# Designing a minibinder for an NlpC family cell wall-associated hydrolase from Thermoactinomycetaceae

Target sequence: MQKMNKLIKASLLTAAFALVGTTAPLAGQADAAPAAQVADQEQSAAESFGDKIIETGEKYMGVPYKLGAEYPESGKFDCSSFTQYVFAKNGVKLPRTAEPQSKVGKEVPRSQLQKGDLVFFKLKGKEHLGIEHVGIYAGDGKLLHTWGPGGVRYDEMSDRWLDWGFVKATRVQP

Starting binder sequence: MERKRRLLAEMEALTARLNKLMPKATSEDKEVFQQKVQELFAKSPSAFYLGDYEAMTEEELEEFIRVFREMERRLRQ

The two are predicted to dock like this:
Amino acid sequence: MQKMNKLIKASLLTAAFALVGTTAPLAGQADAAPAAQVADQEQSAAESFGDKIIETGEKYMGVPYKLGAEYPESGKFDCSSFTQYVFAKNGVKLPRTAEPQSKVGKEVPRSQLQKGDLVFFKLKGKEHLGIEHVGIYAGDGKLLHTWGPGGVRYDEMSDRWLDWGFVKATRVQP
Amino acid sequence: MERKRRLLAEMEALTARLNKLMPKATSEDKEVFQQKVQELFAKSPSAFYLGDYEAMTEEELEEFIRVFREMERRLRQ
């Protein structure tokens, strides 16, 4: 309940934008403020959604990995069923596997990663298959994902296998 | 068939033990594990994904078990 109230506060910033646009037209500020407020609201909404994605994914820390696993039926995830489940809990439907997921949303340069961005990787020894792994950028160089023992966990994107394997990232919004 | 079933059961049990140990692993330990697993994929034509053990040959399963056992020993030190 308190987390929902805090998210409602972030949504109230959006509502305050609407109130500013309708109730108190100040000269100059009204002319520039609607366009700047729309851009700020779009960026703030993207950051808020990314925070929700990570908050949701953190609830499943340690859930075991198994290829092909569907959650909650199996009690386990694979890399793309984890991302699919987390995004579905936040109102966004993703395809079941990593490669199709990489075609959803807007491509984002690695230097501009934000929390909640999907990050896609190739795997050494399987390079001919293209994208074979996906995780969720969690900020501060961290990836929230699952691949093998340890289940859902954080890893550093600077870890050699992830850094080498990076293919692309996408930003998906409701 | 009996030998493969036994190897699969061993792999599953070992994976469960590693699931409990891996959250405490350092980044260096995780990097070692990832490198060894990726080397196995590079030479294992039947193994496409981690966790796809039923698709592996008995020889491939034995190699993965060896790597997982070594990682378990490393993490228990």
């Amino acid at each position: 309940m308190q987390k929902m109230n805090k998210l409602i506060k972030a949504s109230l910033l959006t509502a305050a934008f609407a109130l500013v646009g309708t109730t108190a037209p100040l000269a100059g500020q009204a002319d520039a403020a609607p366009a700047a407020q729309v851009a700020d609201q779009e960026q703030s909404a993207a950051e808020s959604f990314g925070d929700k994605i990570i908050e949701t994914g953190e609830k499943y820390m340690g859930v075991p990995y198994k290829l092909g696993a569907e959650y909650p039926e199996s009690g386990k995830f694979d890399c793309s069923s984890f991302t699919q489940y987390v995004f579905a809990k936040n109102g966004v439907k993703l395809p079941r596997t990593a490669e199709p997921q990489s075609k959803v949303g807007k491509e984002v340069p690695r230097s501009q990663l934000q929390k909640g961005d999907l990050v896609f990787f190739k795997l050494k020894g399987k390079e001919h298959l293209g994208i074979e792994h996906v995780g969720i950028y969690a900020g501060d160089g961290k990836l929230l994902h699952t691949w093998g023992p340890g289940g859902v966990r954080y890893d550093e994107m600077s870890d050699r296998w992830l850094d080498w394997g990076f293919v692309k990232a996408t930003r998906v919004q409701p | 068939m009996e030998r493969k079933r036994r190897l699969l059961a061993e792999m599953e049990a070992l994976t469960a033990r590693l699931n409990k140990l891996m959250p405490k692993a350092t980044s260096e330990d995780k990097e070692v594990f990832q490198q060894k697993v990726q080397e196995l994929f590079a030479k294992s034509p039947s193994a496409f994904y981690l966790g796809d053990y039923e698709a592996m040959t008995e020889e491939e399963l034995e190699e993965f078990i060896r790597v997982f056992r070594e990682m378990e020993r490393r993490l228990r030190q």

All structures and binding changes here are computed predictions, and none is confirmed by measurement.

## The binder's loop and first helix

Problem 1. True or false: relative to the starting design, the binder replacements S27K, G51H and D52Y are predicted to favor binding.

Solution. False; they are predicted to disfavor it. Originally, S27 in helix 2 grazes target E156 and D159, while loop residues G51 and D52 lie by target L67. The variant has no reliable placement. Larger rings may crowd the loop, but no replacement can be singled out. The starting design remains the current lead.

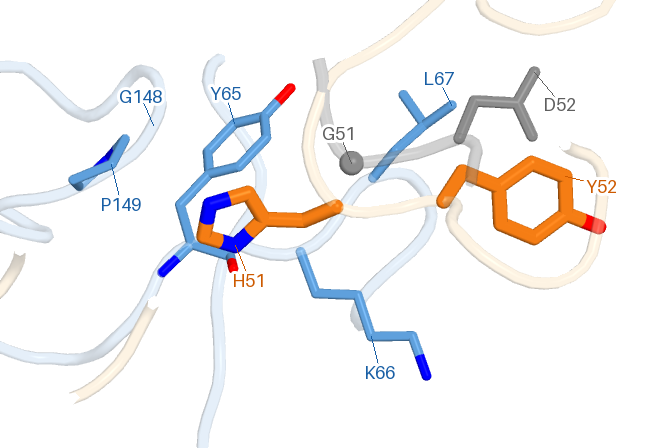
G51H and D52Y near target Y65, K66 and L67, with old side chains gray, new ones orange and target residues blue. These views use one predicted model apiece and draw its polar contacts as dashes; the discussion ignores those that don't recur across predictions.

Problem 2. Is L18F, in helix 1, expected to be affinity-enhancing or affinity-reducing?

Solution. Expected to be reducing. L18 rests against target P149, whereas the F18 variant cannot be docked with confidence. Both side chains are nonpolar, so the rigid, larger ring is probably the wrong shape. L18 stays.

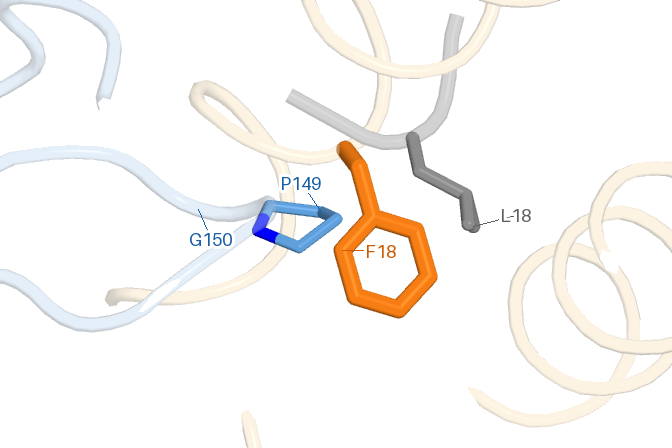
L18F beside target P149 and G150.

Problem 3. If you tried E12L, L18E and F48I, what outcome for binding would you anticipate?

Solution. A decline is predicted, and the trial is set aside. Binder E12 has no lasting target contact, and F48 only brushes target K126 and L129. The variant's pose is uncertain. Putting a charge against nonpolar target P149 makes L18E a plausible, unproven cause.

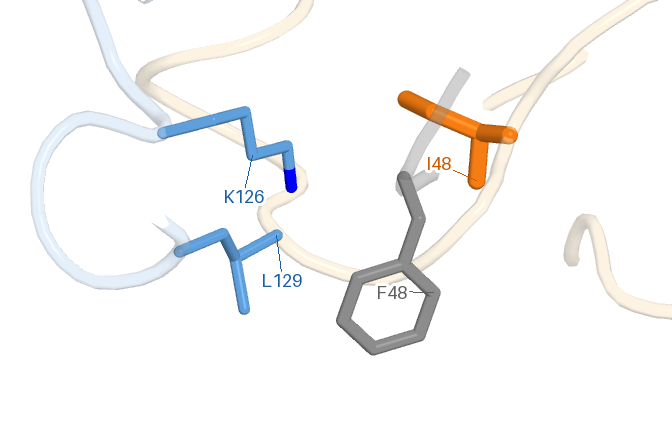
F48I near target K126 and L129, with the variant laid onto the earlier design's pose.

## The second helix and adjoining loop

Problem 4. True or false: relative to the current lead, Q38V in helix 2 is predicted to favor binding.

Solution. True. Q38 lies against target K124, whereas V38 meets target W147 and W161. A compact hydrophobic side chain probably suits these aromatic rings better than a polar amide. Binder A42 takes up the contact with target K124, and binder S44 gains a backbone hydrogen bond to target K126, though binder F41 leaves target W147. Q38V is carried forward.

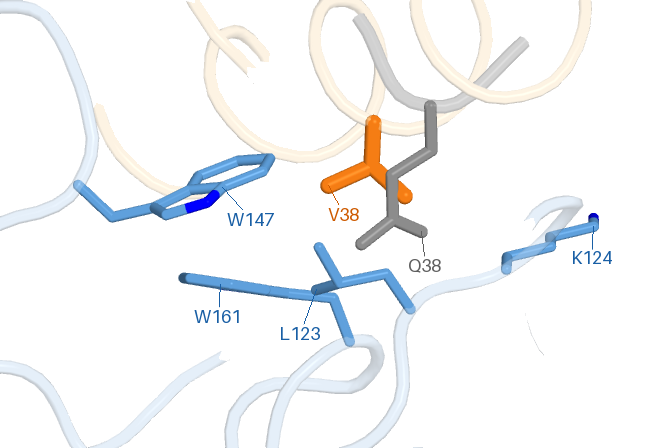
Q38V among target L123, K124, W147 and W161.

Problem 5. Are E31P and A47R together expected to enhance or reduce affinity?

Solution. Expected to reduce it. In the loop, R47 trades alanine's backbone hydrogen bond to target K126 for packing on target L129 and a salt bridge with target E132. P31 keeps little of glutamate's contact with target D159, and proline may distort helix 2. Despite the new salt bridge, neither replacement is kept.

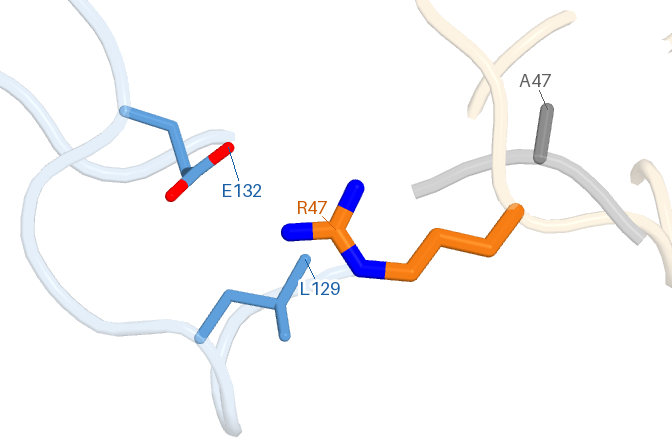
A47R beside target L129 and E132.

Problem 6. What would you anticipate for binding from A42R with L50K?

Solution. A large predicted decline, so both are dropped. In the current lead, A42 sits against target K124, while L50 touches target W147 and makes a backbone hydrogen bond to target Y65. No dependable complex emerges for the variant. Arginine may repel the target lysine, and lysine may be a poor substitute for leucine's nonpolar packing.

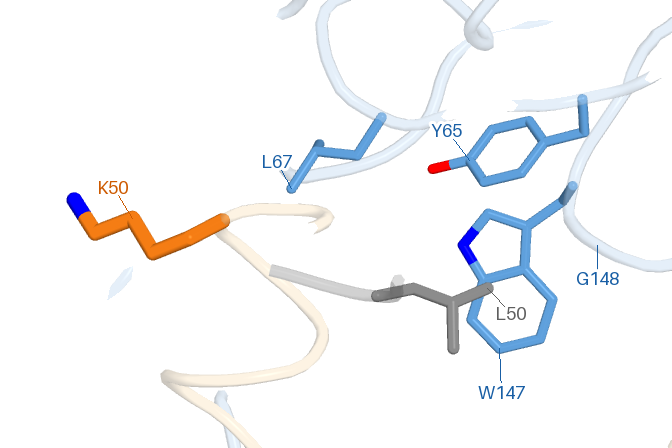
L50K near target Y65, L67, W147 and G148, with the variant superposed on the earlier design's pose.

Problem 7. True or false: K30Q, in helix 2, is predicted to favor binding over the current lead.

Solution. False; it is predicted to disfavor binding. K30 only skims target R153, Y154 and D155, but Q30 holds no steady contact at all, and binder L18 loses target P149. A long, positive side chain may help near the acidic target D155, although such faint contacts explain little. K30 is retained.

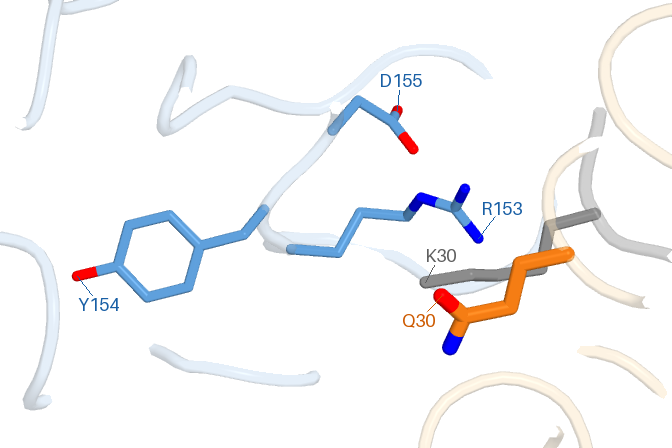
K30Q near target R153, Y154 and D155.

Problem 8. Is the pair Q34S and L50M expected to be affinity-enhancing or affinity-reducing?

Solution. Expected to be strongly enhancing. In helix 2, S34 keeps glutamine's hydrogen bond to target R153 and its packing on target W161, while giving up target W147. M50 preserves leucine's contacts with target Y65 and W147. Binder K30 now leans on target R153, and binder E31 forms a salt bridge with target R160. Smaller serine may let the helix settle, or flexible methionine may fit better; the trial cannot separate them. Both join the current lead.

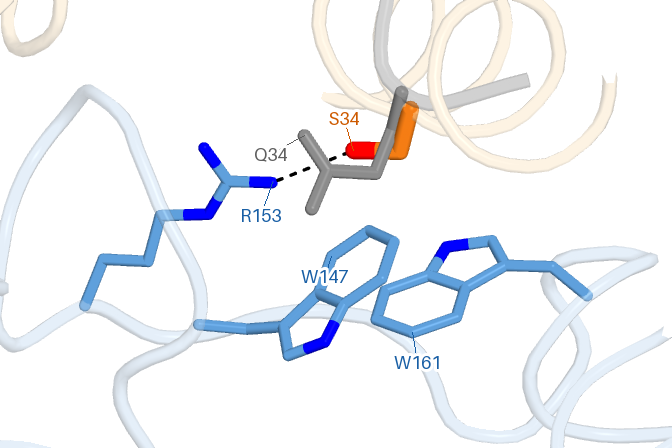
Q34S among target W147, R153 and W161.

Problem 9. If you tried the loop replacements S46N and M50P, what would you anticipate for binding?

Solution. A large decline is predicted. Neither S46 nor N46 steadily touches the target here. P50 packs against target Y65, W147 and G148 but loses the backbone hydrogen bond to that tyrosine, while binder L18 and M22 both leave target P149. Proline, which stiffens the chain and lacks a backbone NH, is the likelier cause. The current lead stands.

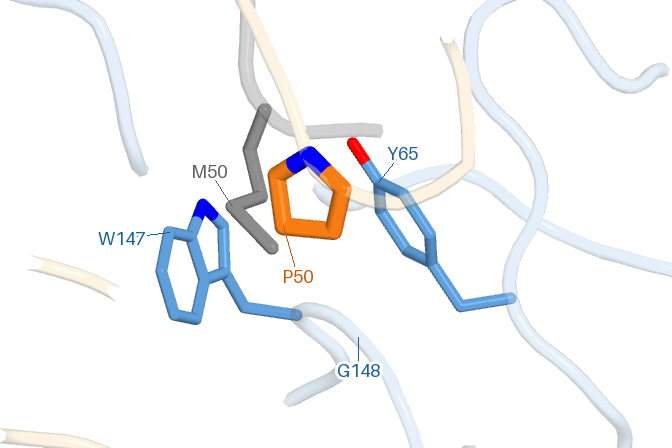
M50P beside target Y65, W147 and G148.

Problem 10. True or false: F41L, S46N and A47D together are predicted to favor binding over the current lead.

Solution. True. Where F41 rests on target L123 and K126, L41 reaches target W147 and makes a backbone hydrogen bond to target K126. N46 also bonds to that lysine through the backbone, as binder S44 and A47 cease to. D47 instead hydrogen-bonds to target H128 and packs against it and target L129. Its short carboxylate plausibly suits a histidine donor, but the credit belongs to the group. All three are carried forward.

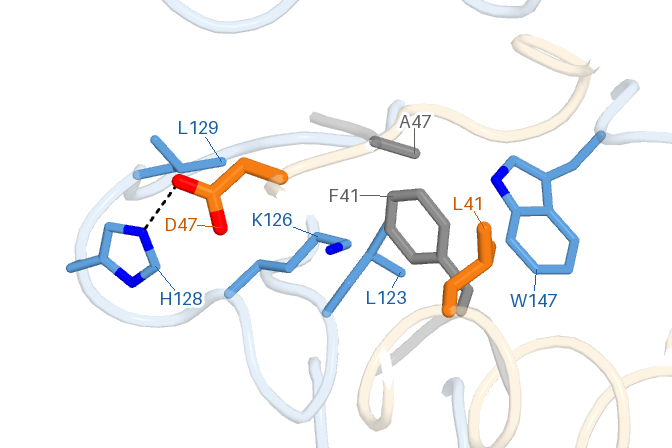
A47D and F41L with target L123, K126, H128, L129 and W147.

## Around target P149 and R153

Problem 11. Are N19D in helix 1 and F68Y in helix 3 expected to enhance or reduce affinity?

Solution. Expected to do neither. D19, like N19, hydrogen-bonds to the backbone of target G150. Y68 meets target P149 as F68 does, so its added hydroxyl seems to contribute little. Neither is adopted.

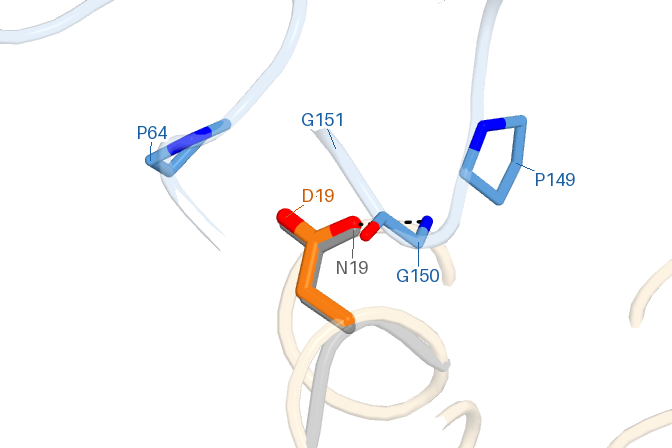
N19D near target P64, P149, G150 and G151.

Problem 12. What outcome for binding would you anticipate from N19D with K30R?

Solution. Essentially no predicted change. D19 again bonds to target G150, and R30 keeps lysine's hydrogen bond to the backbone of target Y154. R30 adds a salt bridge with target D155 but brings its charge close to target R153, so attraction and repulsion may cancel. The current lead is unchanged.

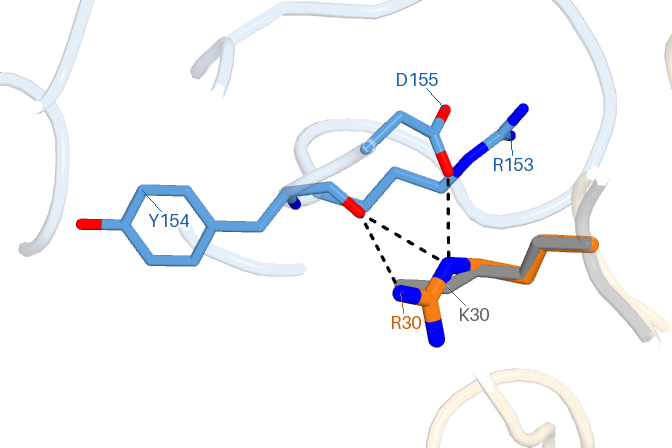
K30R beside target R153, Y154 and D155.

Problem 13. True or false: N19D alone is predicted to favor binding over the current lead.

Solution. False; predicted binding is about the same. The similarly shaped amide and carboxylate both reach the backbone of target G150, suggesting that charge matters little here. It follows that F68Y and K30R are probably near neutral too. N19 stays.

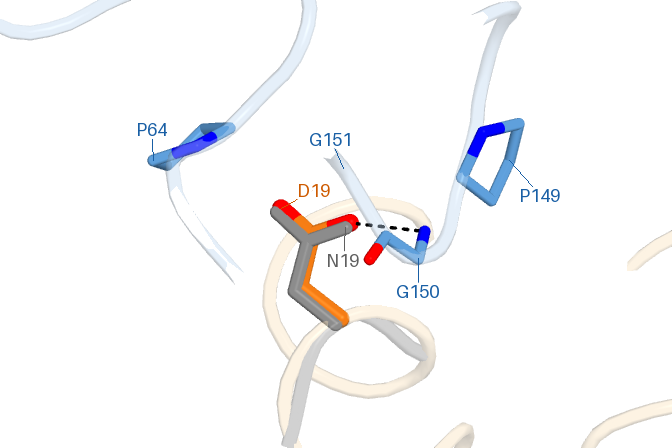
N19D on its own, by target P64, P149, G150 and G151.

## Around target K124 and W161

Problem 14. Is E39D, in helix 2, with F68Y expected to be affinity-enhancing or affinity-reducing?

Solution. Expected to be neither. The shorter D39 keeps the salt bridge with target K124 but no longer packs against it, a contact that binder V38 picks up. Y68 still touches target P149. Either acid seems able to pair with the flexible lysine, and the current lead remains.

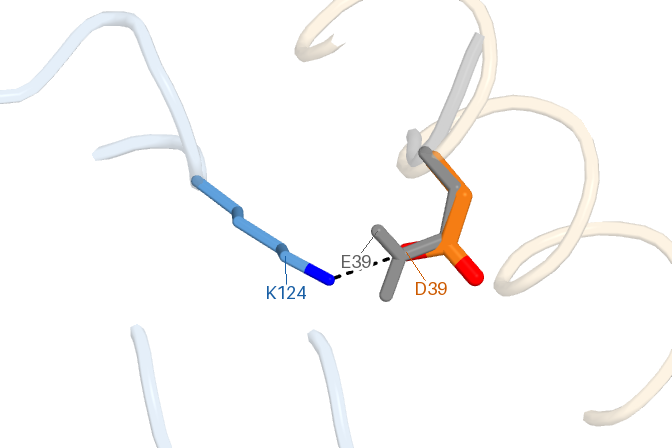
E39D beside target K124.

Problem 15. If you tried Q35E in helix 2, what would you anticipate for binding?

Solution. Essentially no change is predicted. Both residues hydrogen-bond to the backbone of target W161, while their packing shifts from target R160 to that tryptophan. Binder K30 gains a salt bridge with target D155, but binder E31 nears the like-charged target D159. These shifts may offset each other, and Q35 is kept.

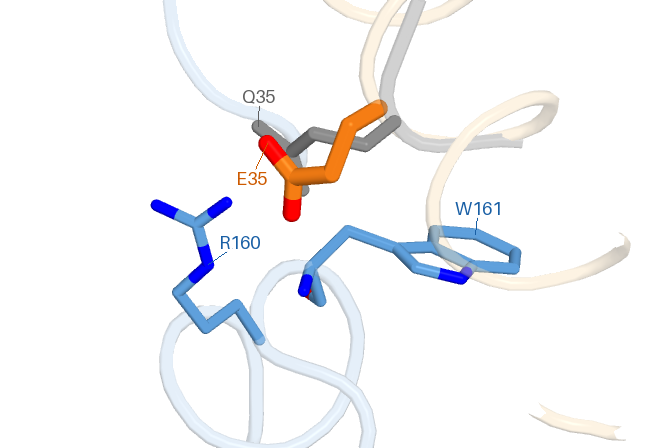
Q35E near target R160 and W161.

Problem 16. True or false: relative to the current lead, A42L and D52S are predicted to favor binding.

Solution. False; they are predicted to disfavor it greatly. L42 still meets target K124, but neighboring binder L41 loses both target K126 and W147. S52 only grazes target L67, against which D52 packs. Extra bulk may push helix 2 away, consistent with the A42R trial, though the loosened loop could also be responsible. Neither is kept.

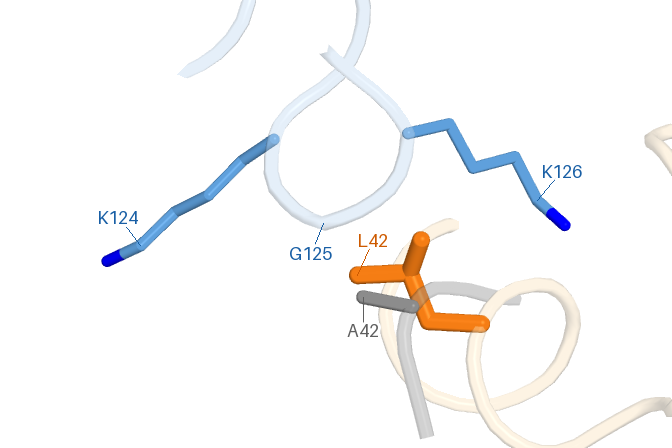
A42L beside target K124, G125 and K126.

## What this target wants from a binder

The best design carries Q34S, Q38V, F41L, S46N, A47D and L50M, and is predicted to bind far better than the start.

Final binder sequence: MERKRRLLAEMEALTARLNKLMPKATSEDKEVFSQKVVELLAKSPNDFYMGDYEAMTEEELEEFIRVFREMERRLRQ

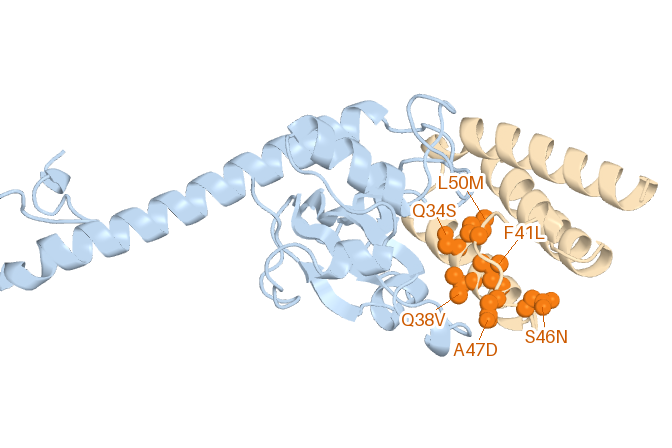
The whole final complex, with the target pale blue, the binder pale orange and side chains that differ from the start as orange spheres.

The predictions favor nonpolar side chains around target W147 and W161, supplied by binder V37, V38, L41 and M50. Of the adopted replacements, only Q38V is tested alone. Binder L18, M22, F33 and F68 cover target P149, with leucine preferred at 18 and phenylalanine or tyrosine acceptable at 68.

Around this core, the favored design has a small hydrogen-bonding residue at 34 for target R153, a long basic residue at 30, and acids at 31, 39 and 47 for target R160, K124 and H128. Binder L41 and N46 hold target K126 through backbone hydrogen bonds. Positions 19 and 35 accept either an amide or an acid.

The predictions argue against phenylalanine at 18 and glutamine at 30. With less certainty, because these are tested only in combination, they also disfavor proline at 31 or 50, charge at 18 or 50, bulk at 42 or 51, arginine at 47, and replacing D52 with tyrosine or serine.